User: The target is archaeal small ribosomal subunit protein eS6.

Target sequence: MEFILCIGDPRTGKTYRLDLDKEKGSVLMGKKIGDIVPGESLGLPGYRLKITGGRDKDGFPLHPGVHGTIRKKILLSGGPGFRPRHKGDRRTKLVRGNILLEDVKQINLKVVEWGPEPIDNYLGKKEEEGGGADSKNE

Starting minibinder: HPITMEELIKLLDEAIKELDEEGYEENEKIIDDIEFLVDTIEEQGSKDKEYTIDELEEIGEDDLDYIIDLLRQ

Predicted structure:
């Protein structure tokens, strides 16, 4: 089971992609949107990251206002999952609950506490490996 | 050629509107992918952050590459 983490660093303005395997990703299972996780679990010592959103493997966005792990049809007037085309537009759409399980494909996180070293020091090498296929030969 | 978060969201909102008018049912997946990209950008962004085409193609779903390349123009 693999997860894509999209990590935003508001201090530097950089966005990082981190691919996690099942073992490392398990530390995020059971957490919900709004939870703050210690960066040590993700290879970012001293960092704290807030879970801000995500998307399941079928493409349904996680919604902070829907508790649990189920998919639910919700009348949306804006916010995650729906951009009104005109003022007042609303649309019933299928969203996914706010708790992370193995059915989640992408998890969005935002740095809220910074460690002693820049994220580039930890993820620059991993992003290169994750972005390049040739260093993953086994 | 970087684009600010605010400019980007305006252009993506315009694309959503045009695709919906063209045919929501035919374009639903692309619209959903754009909406998630906007959600991601808004969650991470400051209004002053600038995005490059390469960064957007990395963050966004592959079916958005065509639309993201139009931002270059």
């Amino acid at each position: 089971m693999e997860f894509i983490l999209c990590i935003g660093d508001p201090r530097t303005g950089k966005t990082y992609r981190l691919d996690l395997d099942k073992e490392k990703g398990s530390v995020l299972m059971g957490k919900k949107i709004g939870d703050i996780v210690p960066g040590e679990s993700l290879g970012l010592p001293g960092y704290r990251l807030k879970i801000t959103g995500g998307r399941d493997k079928d493409g349904f966005p996680l919604h902070p206002g829907v508790h649990g792990t189920i998919r639910k049809k919700i009348l949306l007037s804006g916010g995650p999952g729906f951009r009104p085309r005109h003022k007042g537009d609303r649309r019933t759409k299928l969203v996914r609950g706010n708790i992370l399980l193995e059915d989640v494909k992408q998890i969005n996180l935002k740095v809220v506490e910074w460690g002693p070293e820049p994220i580039d020091n930890y993820l620059g090498k991993k992003e290169e490996e994750g972005g390049g296929a040739d260093s993953k030969n086994e | 050629h970087p684009i600010t978060m605010e400019e980007l969201i305006k252009l993506l909102d315009e694309a959503i509107k045009e695709l919906d008018e063209e045919g929501y049912e035919e374009n639903e997946k692309i619209i959903d992918d754009i909406e998630f990209l906007v959600d991601t950008i808004e969650e991470q962004g400051s209004k002053d952050k600038e995005y490059t085409i390469d960064e957007l193609e990395e963050i966004g779903e592959d079916d958005l590459d065509y639309i993201i390349d139009l931002l270059r123009q």

All structures and outcomes here come from prediction, not measurement.

The first mutant combines Asp13Asn, Thr40Arg and Ile59Ala. Binder Asp13 pairs with target Arg83, Thr40 hydrogen-bonds to target Asn108, and Ile59 rests on target Thr15. Is it predicted to bind more strongly than the start, our reference?

Reply: No, more weakly. It has no reliable modelled placement, so its contacts are unknown. Losing a charge, adding bulk or trimming a hydrophobic contact could each hurt.

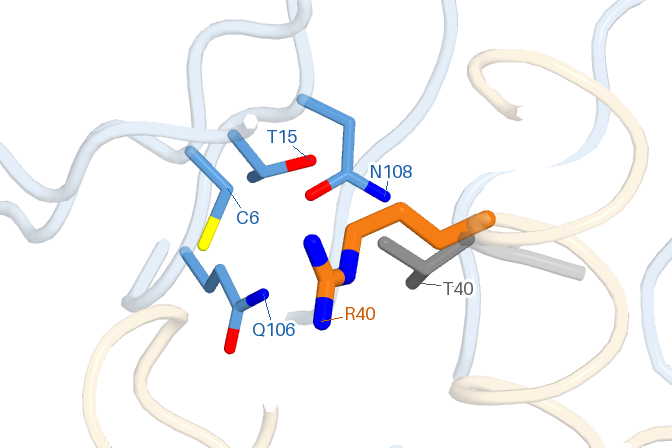
Thr40Arg with target Cys6, Thr15, Gln106 and Asn108, showing the old side chain in gray, the new in orange and target residues in blue. In every panel, a dashed line is a polar contact in that particular model; the discussion ignores those that don't recur across predictions.

User: Does Ile59Leu, at that contact with target Thr15, leave predicted affinity intact?

Reply: Yes, it is about the same. Leucine also lies against Thr15, so either hydrophobic shape seems to serve. The reference keeps isoleucine.

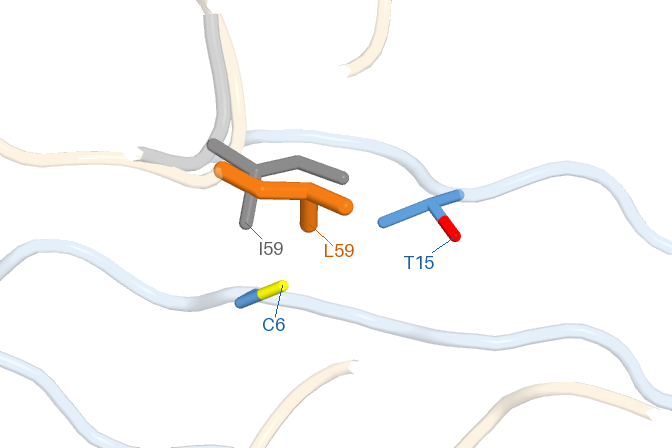
Ile59Leu with target Cys6 and Thr15.

User: Asp20, in the binder's first helix, forms salt bridges with target Arg85 and Arg91. Does modelled binding survive Asp20Ile intact?

Reply: No, it weakens, and no clear bound arrangement emerges. Isoleucine cannot balance the arginines' positive charge, which probably explains the loss.

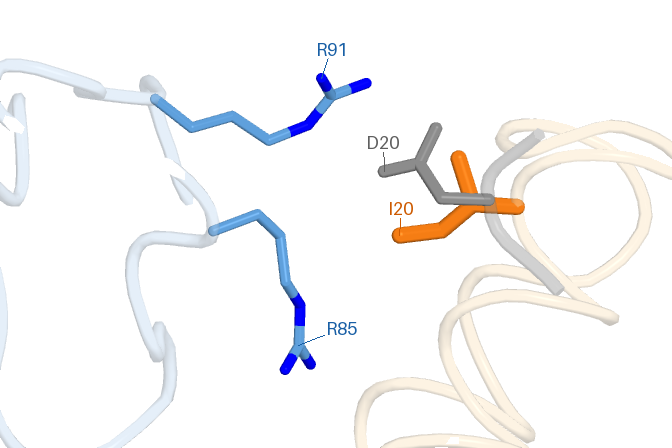
Asp20Ile with target Arg85 and Arg91.

User: Gln44, in the binder's second helix, hydrogen-bonds to the backbone of target Cys6 and touches target Gly8. Binder Glu6 and Ser46 make no lasting contact. Can Glu6Lys, Gln44Leu and Ser46Val together be regarded as beneficial for predicted binding?

Reply: Yes, and this mutant becomes the reference. Leu44 nestles against target Cys6, Ile7, Gly8, Thr15 and Asn108, while loop residue Val46 covers target Gly8, Gly13 and Thr15. Binder Lys6 stays out of contact. This strand surface seems to suit nonpolar side chains, though no substitution is isolated.

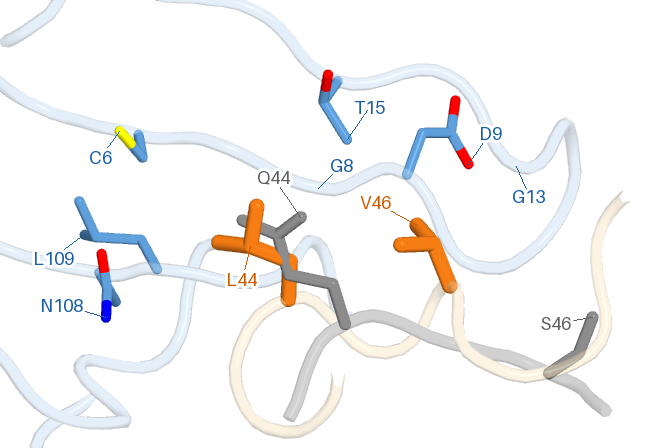
Gln44Leu and Ser46Val with target Cys6, Gly8, Gly13, Thr15 and Asn108.

User: Binder loop residue Gly45 grazes target Pro10 and Lys110. Compare the Gly45Leu mutant with the reference: which is expected to bind more tightly?

Reply: The mutant, which is now the reference. Leu45 only brushes target Gly13 and Thr15. Binder Val46 gains target Pro10, but Leu44 loses target Ile7, so the contacts offer no clear explanation.

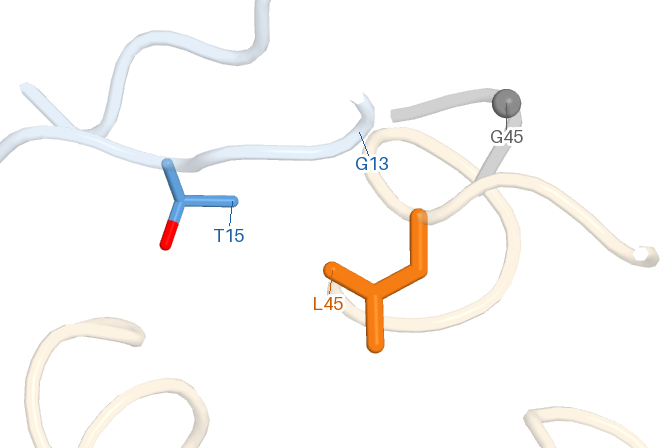
Gly45Leu with target Gly13 and Thr15, the old binder overlaid on the new pose.

User: Binder Phe36 lies against target Gly54, Arg55 and Gln106, Glu42 pairs with target Arg83, and Asp62 with target Arg17. Any predicted binding penalty from Phe36Trp, Glu42Gln and Asp62Tyr?

Reply: Yes, a large one, with no dependable pose. Tryptophan may be too bulky, and the other substitutions remove charges that complement arginines.

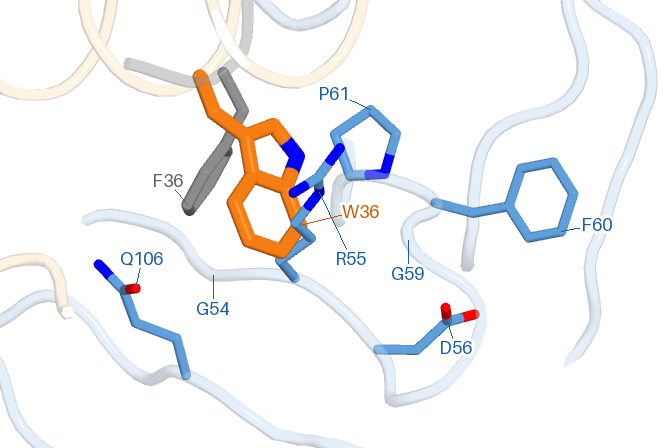
Phe36Trp, overlaid on the earlier pose, with target Gly54, Arg55, Pro61 and Gln106.

User: Binder Lys17 touches target Arg85 and His86, Glu61 pairs with target Lys105 and contacts target Ile4 and Gln106, and Asp63 has no steady partner. Is the Lys17Pro, Glu61Lys and Asp63Glu mutant a stronger predicted binder?

Reply: No, far weaker. Pro17 retains target Arg85 and Glu63 pairs with target Arg55, but Lys61 disengages. Proline may distort the first helix, and target Lys105 may repel the new lysine.

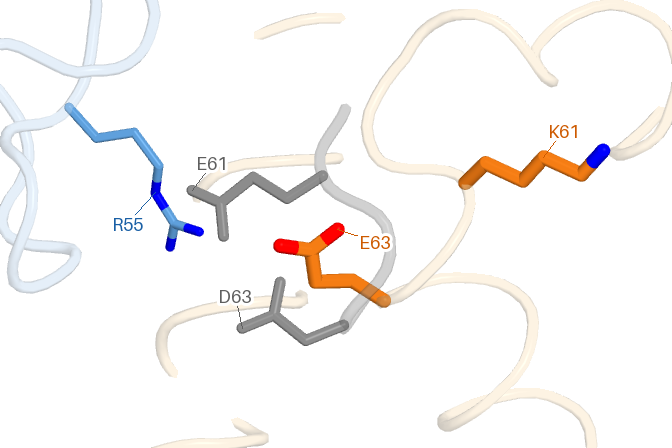
Glu61Lys and Asp63Glu with target Arg55, the old binder overlaid on the new pose.

User: Glu35, in the binder's second helix, pairs with target Arg85 and Lys93, leans on target Phe82 and Arg83, and hydrogen-bonds to the latter's backbone. Does Glu35Lys leave computed affinity intact?

Reply: No, it drops sharply, and the binder cannot be placed with confidence. A positive charge among these basic target residues is probably repelled.

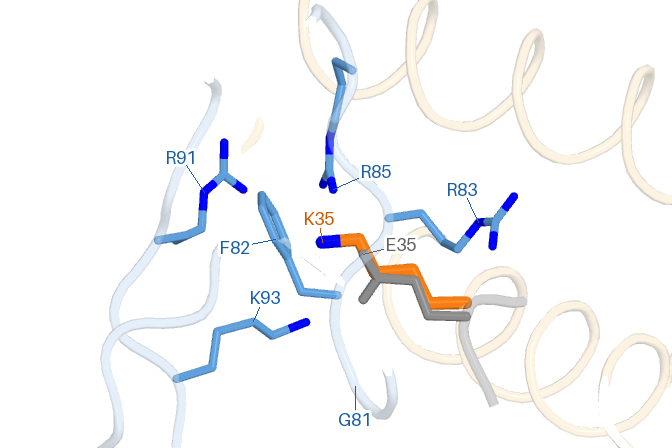
Glu35Lys, overlaid on the earlier pose, with target Phe82, Arg83, Arg85 and Lys93.

User: Binder Thr40 hydrogen-bonds to target Asn108, Leu44 covers target Cys6, Gly8 and Asn108, and Val46 meets target Pro10 and Gly13. Does predicted binding survive Thr40Ile, Leu44Ala and Val46Arg intact?

Reply: No, it weakens greatly, leaving no trustworthy pose. The mutant gives up a hydroxyl, shrinks one nonpolar contact and puts a charge at another, any of which could matter.

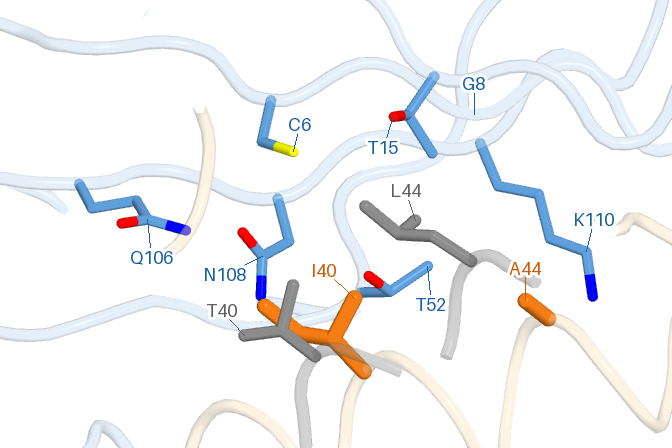
Leu44Ala and Thr40Ile, overlaid on the earlier pose, with target Cys6, Gly8 and Asn108.

User: Binder Glu43 hydrogen-bonds to target Thr52 and Asn108, Glu58 pairs with target Lys125, and Ile59 now skims target Cys6 and Thr15. Can Glu43Gln, Glu58Gln and Ile59Leu be regarded as beneficial for modelled engagement?

Reply: Yes, and all three join the reference. Gln43 keeps the hydrogen bonds, which evidently need no charge, while Gln58 gives up the salt bridge. Leu59 rests on target Thr15 and makes a backbone hydrogen bond to target Gln106. The loop may sit better, but Ile59Leu alone is neutral in the starting design, so the credit is unresolved.

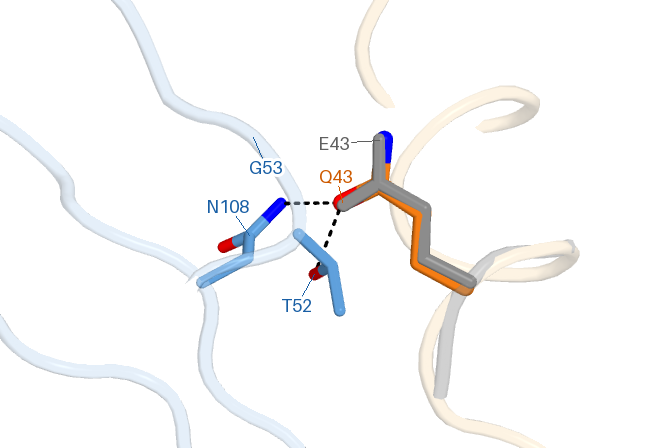
Glu43Gln with target Thr52, Gly53 and Asn108.

User: Val38, in the binder's second helix, touches target Arg83. Which is predicted to bind more tightly, the Val38Ile mutant or the reference?

Reply: The reference. Ile38 still meets Arg83, but binder Ile16 no longer does, and Glu35 loses its salt bridge to target Lys93. The extra bulk may displace its neighbors.

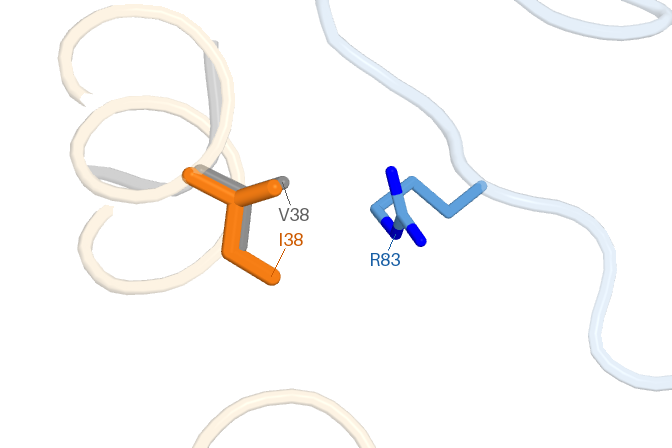
Val38Ile with target Arg83.

User: Binder Glu35 bridges target Arg85 and Lys93, Glu61 now grazes target Arg17, and Leu64 brushes target Arg55. Any computed binding penalty from Glu35Asp, Glu61Asp and Leu64Asn?

Reply: Yes, a penalty. Asp35 keeps the hydrogen bond to target Arg83's backbone but loses the salt bridges. Asp61 pairs with target Lys105, and Asn64 has no stable contact. Aspartate may be too short at position 35, although the other substitutions could contribute.

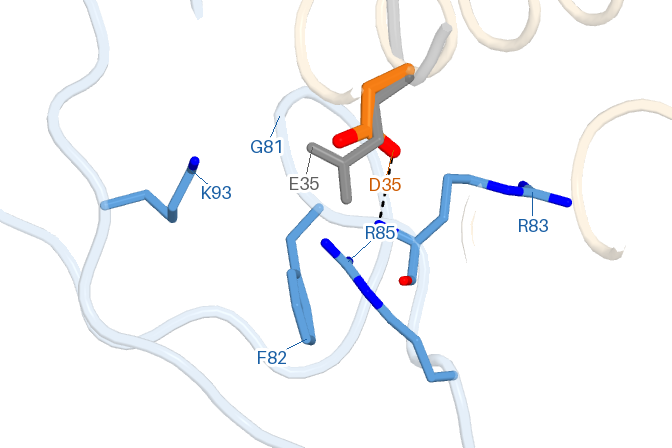
Glu35Asp with target Phe82, Arg83, Arg85 and Lys93.

User: Asp13, in the binder's first helix, pairs with target Arg83. Is the Asp13Leu mutant expected to be a stronger binder?

Reply: No, weaker. Leucine lies against Arg83, which now pairs with binder Asp39. Nonpolar contact apparently does not replace the original salt bridge.

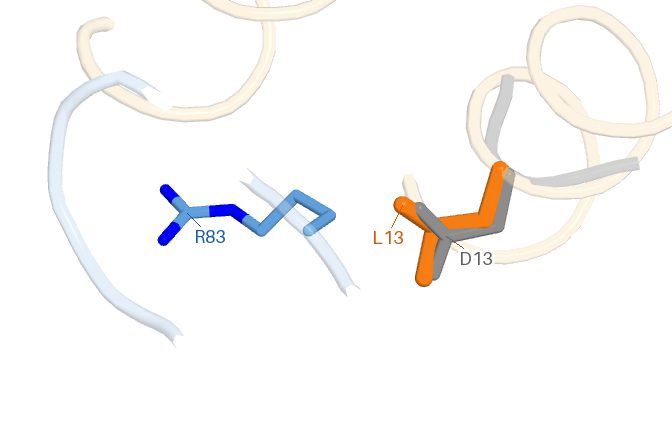
Asp13Leu with target Arg83.

User: Binder Tyr24 rests on target Arg91, Glu42 pairs with target Arg83, and Gln58 skims target Cys6, Thr15, Tyr16 and Lys125. Do Tyr24Glu, Glu42Arg and Gln58Arg leave predicted affinity intact?

Reply: No, it falls steeply. Glu24 loses contact, Arg58 makes only glancing contacts, and Arg42 sits close to target Arg83. Turning that attraction into repulsion is a plausible contributor.

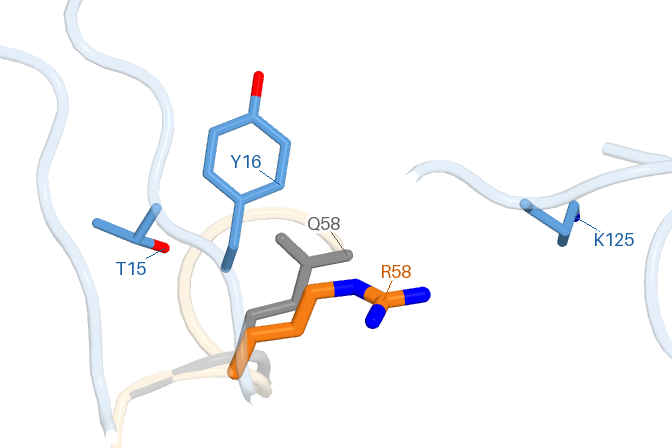
Gln58Arg with target Thr15, Tyr16 and Lys125.

User: Binder loop residue Lys49 lies against target Gly13. Does modelled binding survive Lys49Gln intact?

Reply: No, it weakens. Gln49 instead hydrogen-bonds to the backbone of target Thr12. Lysine's length or charge may matter, but the contacts do not settle it.

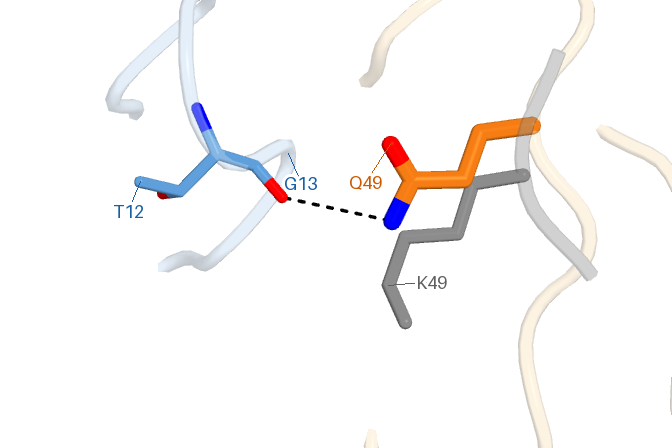
Lys49Gln with target Thr12 and Gly13.

User: Leu37, in the binder's second helix, has no consistent target contact. Can Leu37Phe be regarded as beneficial for predicted binding?

Reply: Yes, and it enters the reference. Phe37 also stays off the target, while binder Leu59 gains contact with target Cys6. The effect may be indirect, through the binder's own packing.

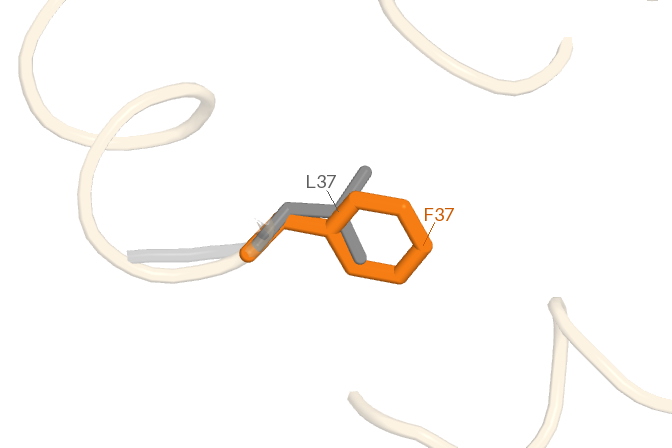
Leu37Phe, with no target residue near enough to draw.

User: Binder Glu35 still bridges target Arg85 and Lys93. Compare the Glu35Leu mutant with the reference: which binds more tightly in the predictions?

Reply: The reference does. Leu35 touches target Phe82 and Arg83 but forms neither the salt bridges nor the backbone hydrogen bond. Filling the space seems insufficient.

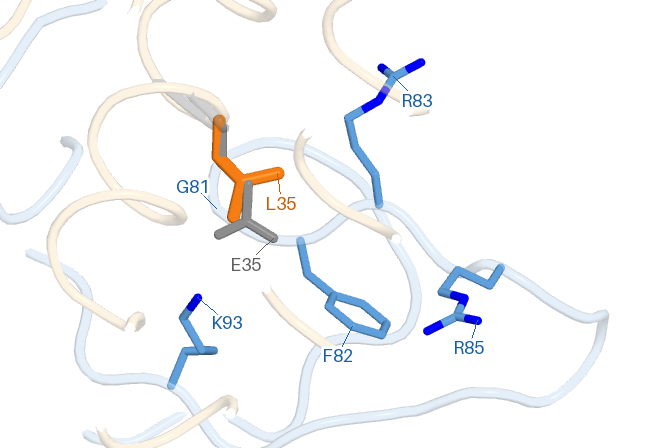
Glu35Leu with target Phe82, Arg83, Arg85 and Lys93.

User: Binder Asp33 pairs with target Arg55, Phe36 covers target Gly54, Arg55 and Gln106, and Lys49 meets target Gly13. Any predicted binding penalty from Asp33Leu, Phe36Met and Lys49Arg?

Reply: Yes, a heavy one. Leu33 disengages, Met36 retains only target Arg55, and Arg49 still meets target Gly13. Binder Thr40 also loses target Asn108. Removing both the acid and the flat ring beside Arg55 may account for much of this.

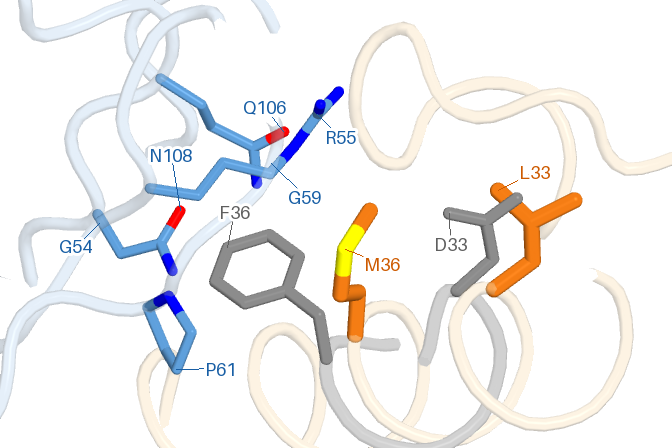
Phe36Met and Asp33Leu with target Gly54, Arg55, Gln106 and Asn108.

User: Glu35Gly changes the binder residue that bridges target Arg85 and Lys93. Is this mutant a stronger predicted binder than the reference?

Reply: No, far weaker. Gly35 hardly reaches target Arg83, and binder Asp39 loses target Pro80 and Gly81. Glycine gives up even the packing that leucine and aspartate retain, and it may loosen the helix.

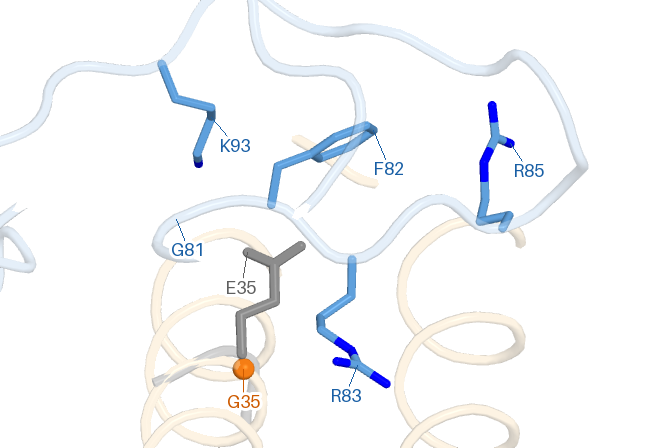
Glu35Gly with target Gly81, Phe82, Arg83, Arg85 and Lys93.

User: Which design is best overall?

Reply: The reference carrying Glu6Lys, Leu37Phe, Glu43Gln, Gln44Leu, Gly45Leu, Ser46Val, Glu58Gln and Ile59Leu. It is predicted to bind far better than the start, with a confidently modelled interface.

Final sequence: HPITMKELIKLLDEAIKELDEEGYEENEKIIDDIEFFVDTIEQLLVKDKEYTIDELEQLGEDDLDYIIDLLRQ

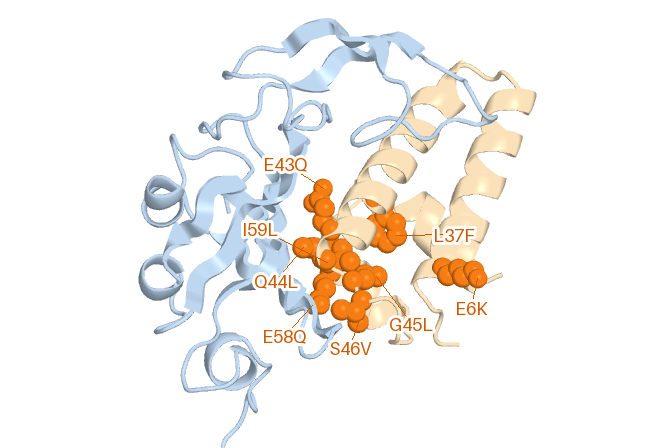
The final complex, with the target pale blue, the binder pale orange and side chains that differ from the start as orange spheres.

User: What does this target want from a binder?

Reply: The predictions favor acidic side chains facing its basic residues. Binder Glu35 is the clearest case, apparently having both the charge and the reach for target Arg85 and Lys93. Single substitutions also support Asp13 against target Arg83, and Asp20 against target Arg85 and Arg91. Support for Glu42 beside target Arg83, Glu61 beside target Lys105, and Asp33 and aromatic Phe36 beside target Arg55 comes only from combined mutants.

Along the target's strands and adjoining loop, the predictions favor nonpolar binder residues at 44, 45, 46 and 59, with polar Thr40 and Gln43 hydrogen-bonding to target Asn108. They also prefer binder Phe37 away from the interface, compact Val38 and the long side chain of Lys49.

They disfavor removing or reversing the interface acids, shortening Glu35 and enlarging Val38. With less certainty, they also argue against replacing Phe36, trimming Leu44 or putting proline in the first helix.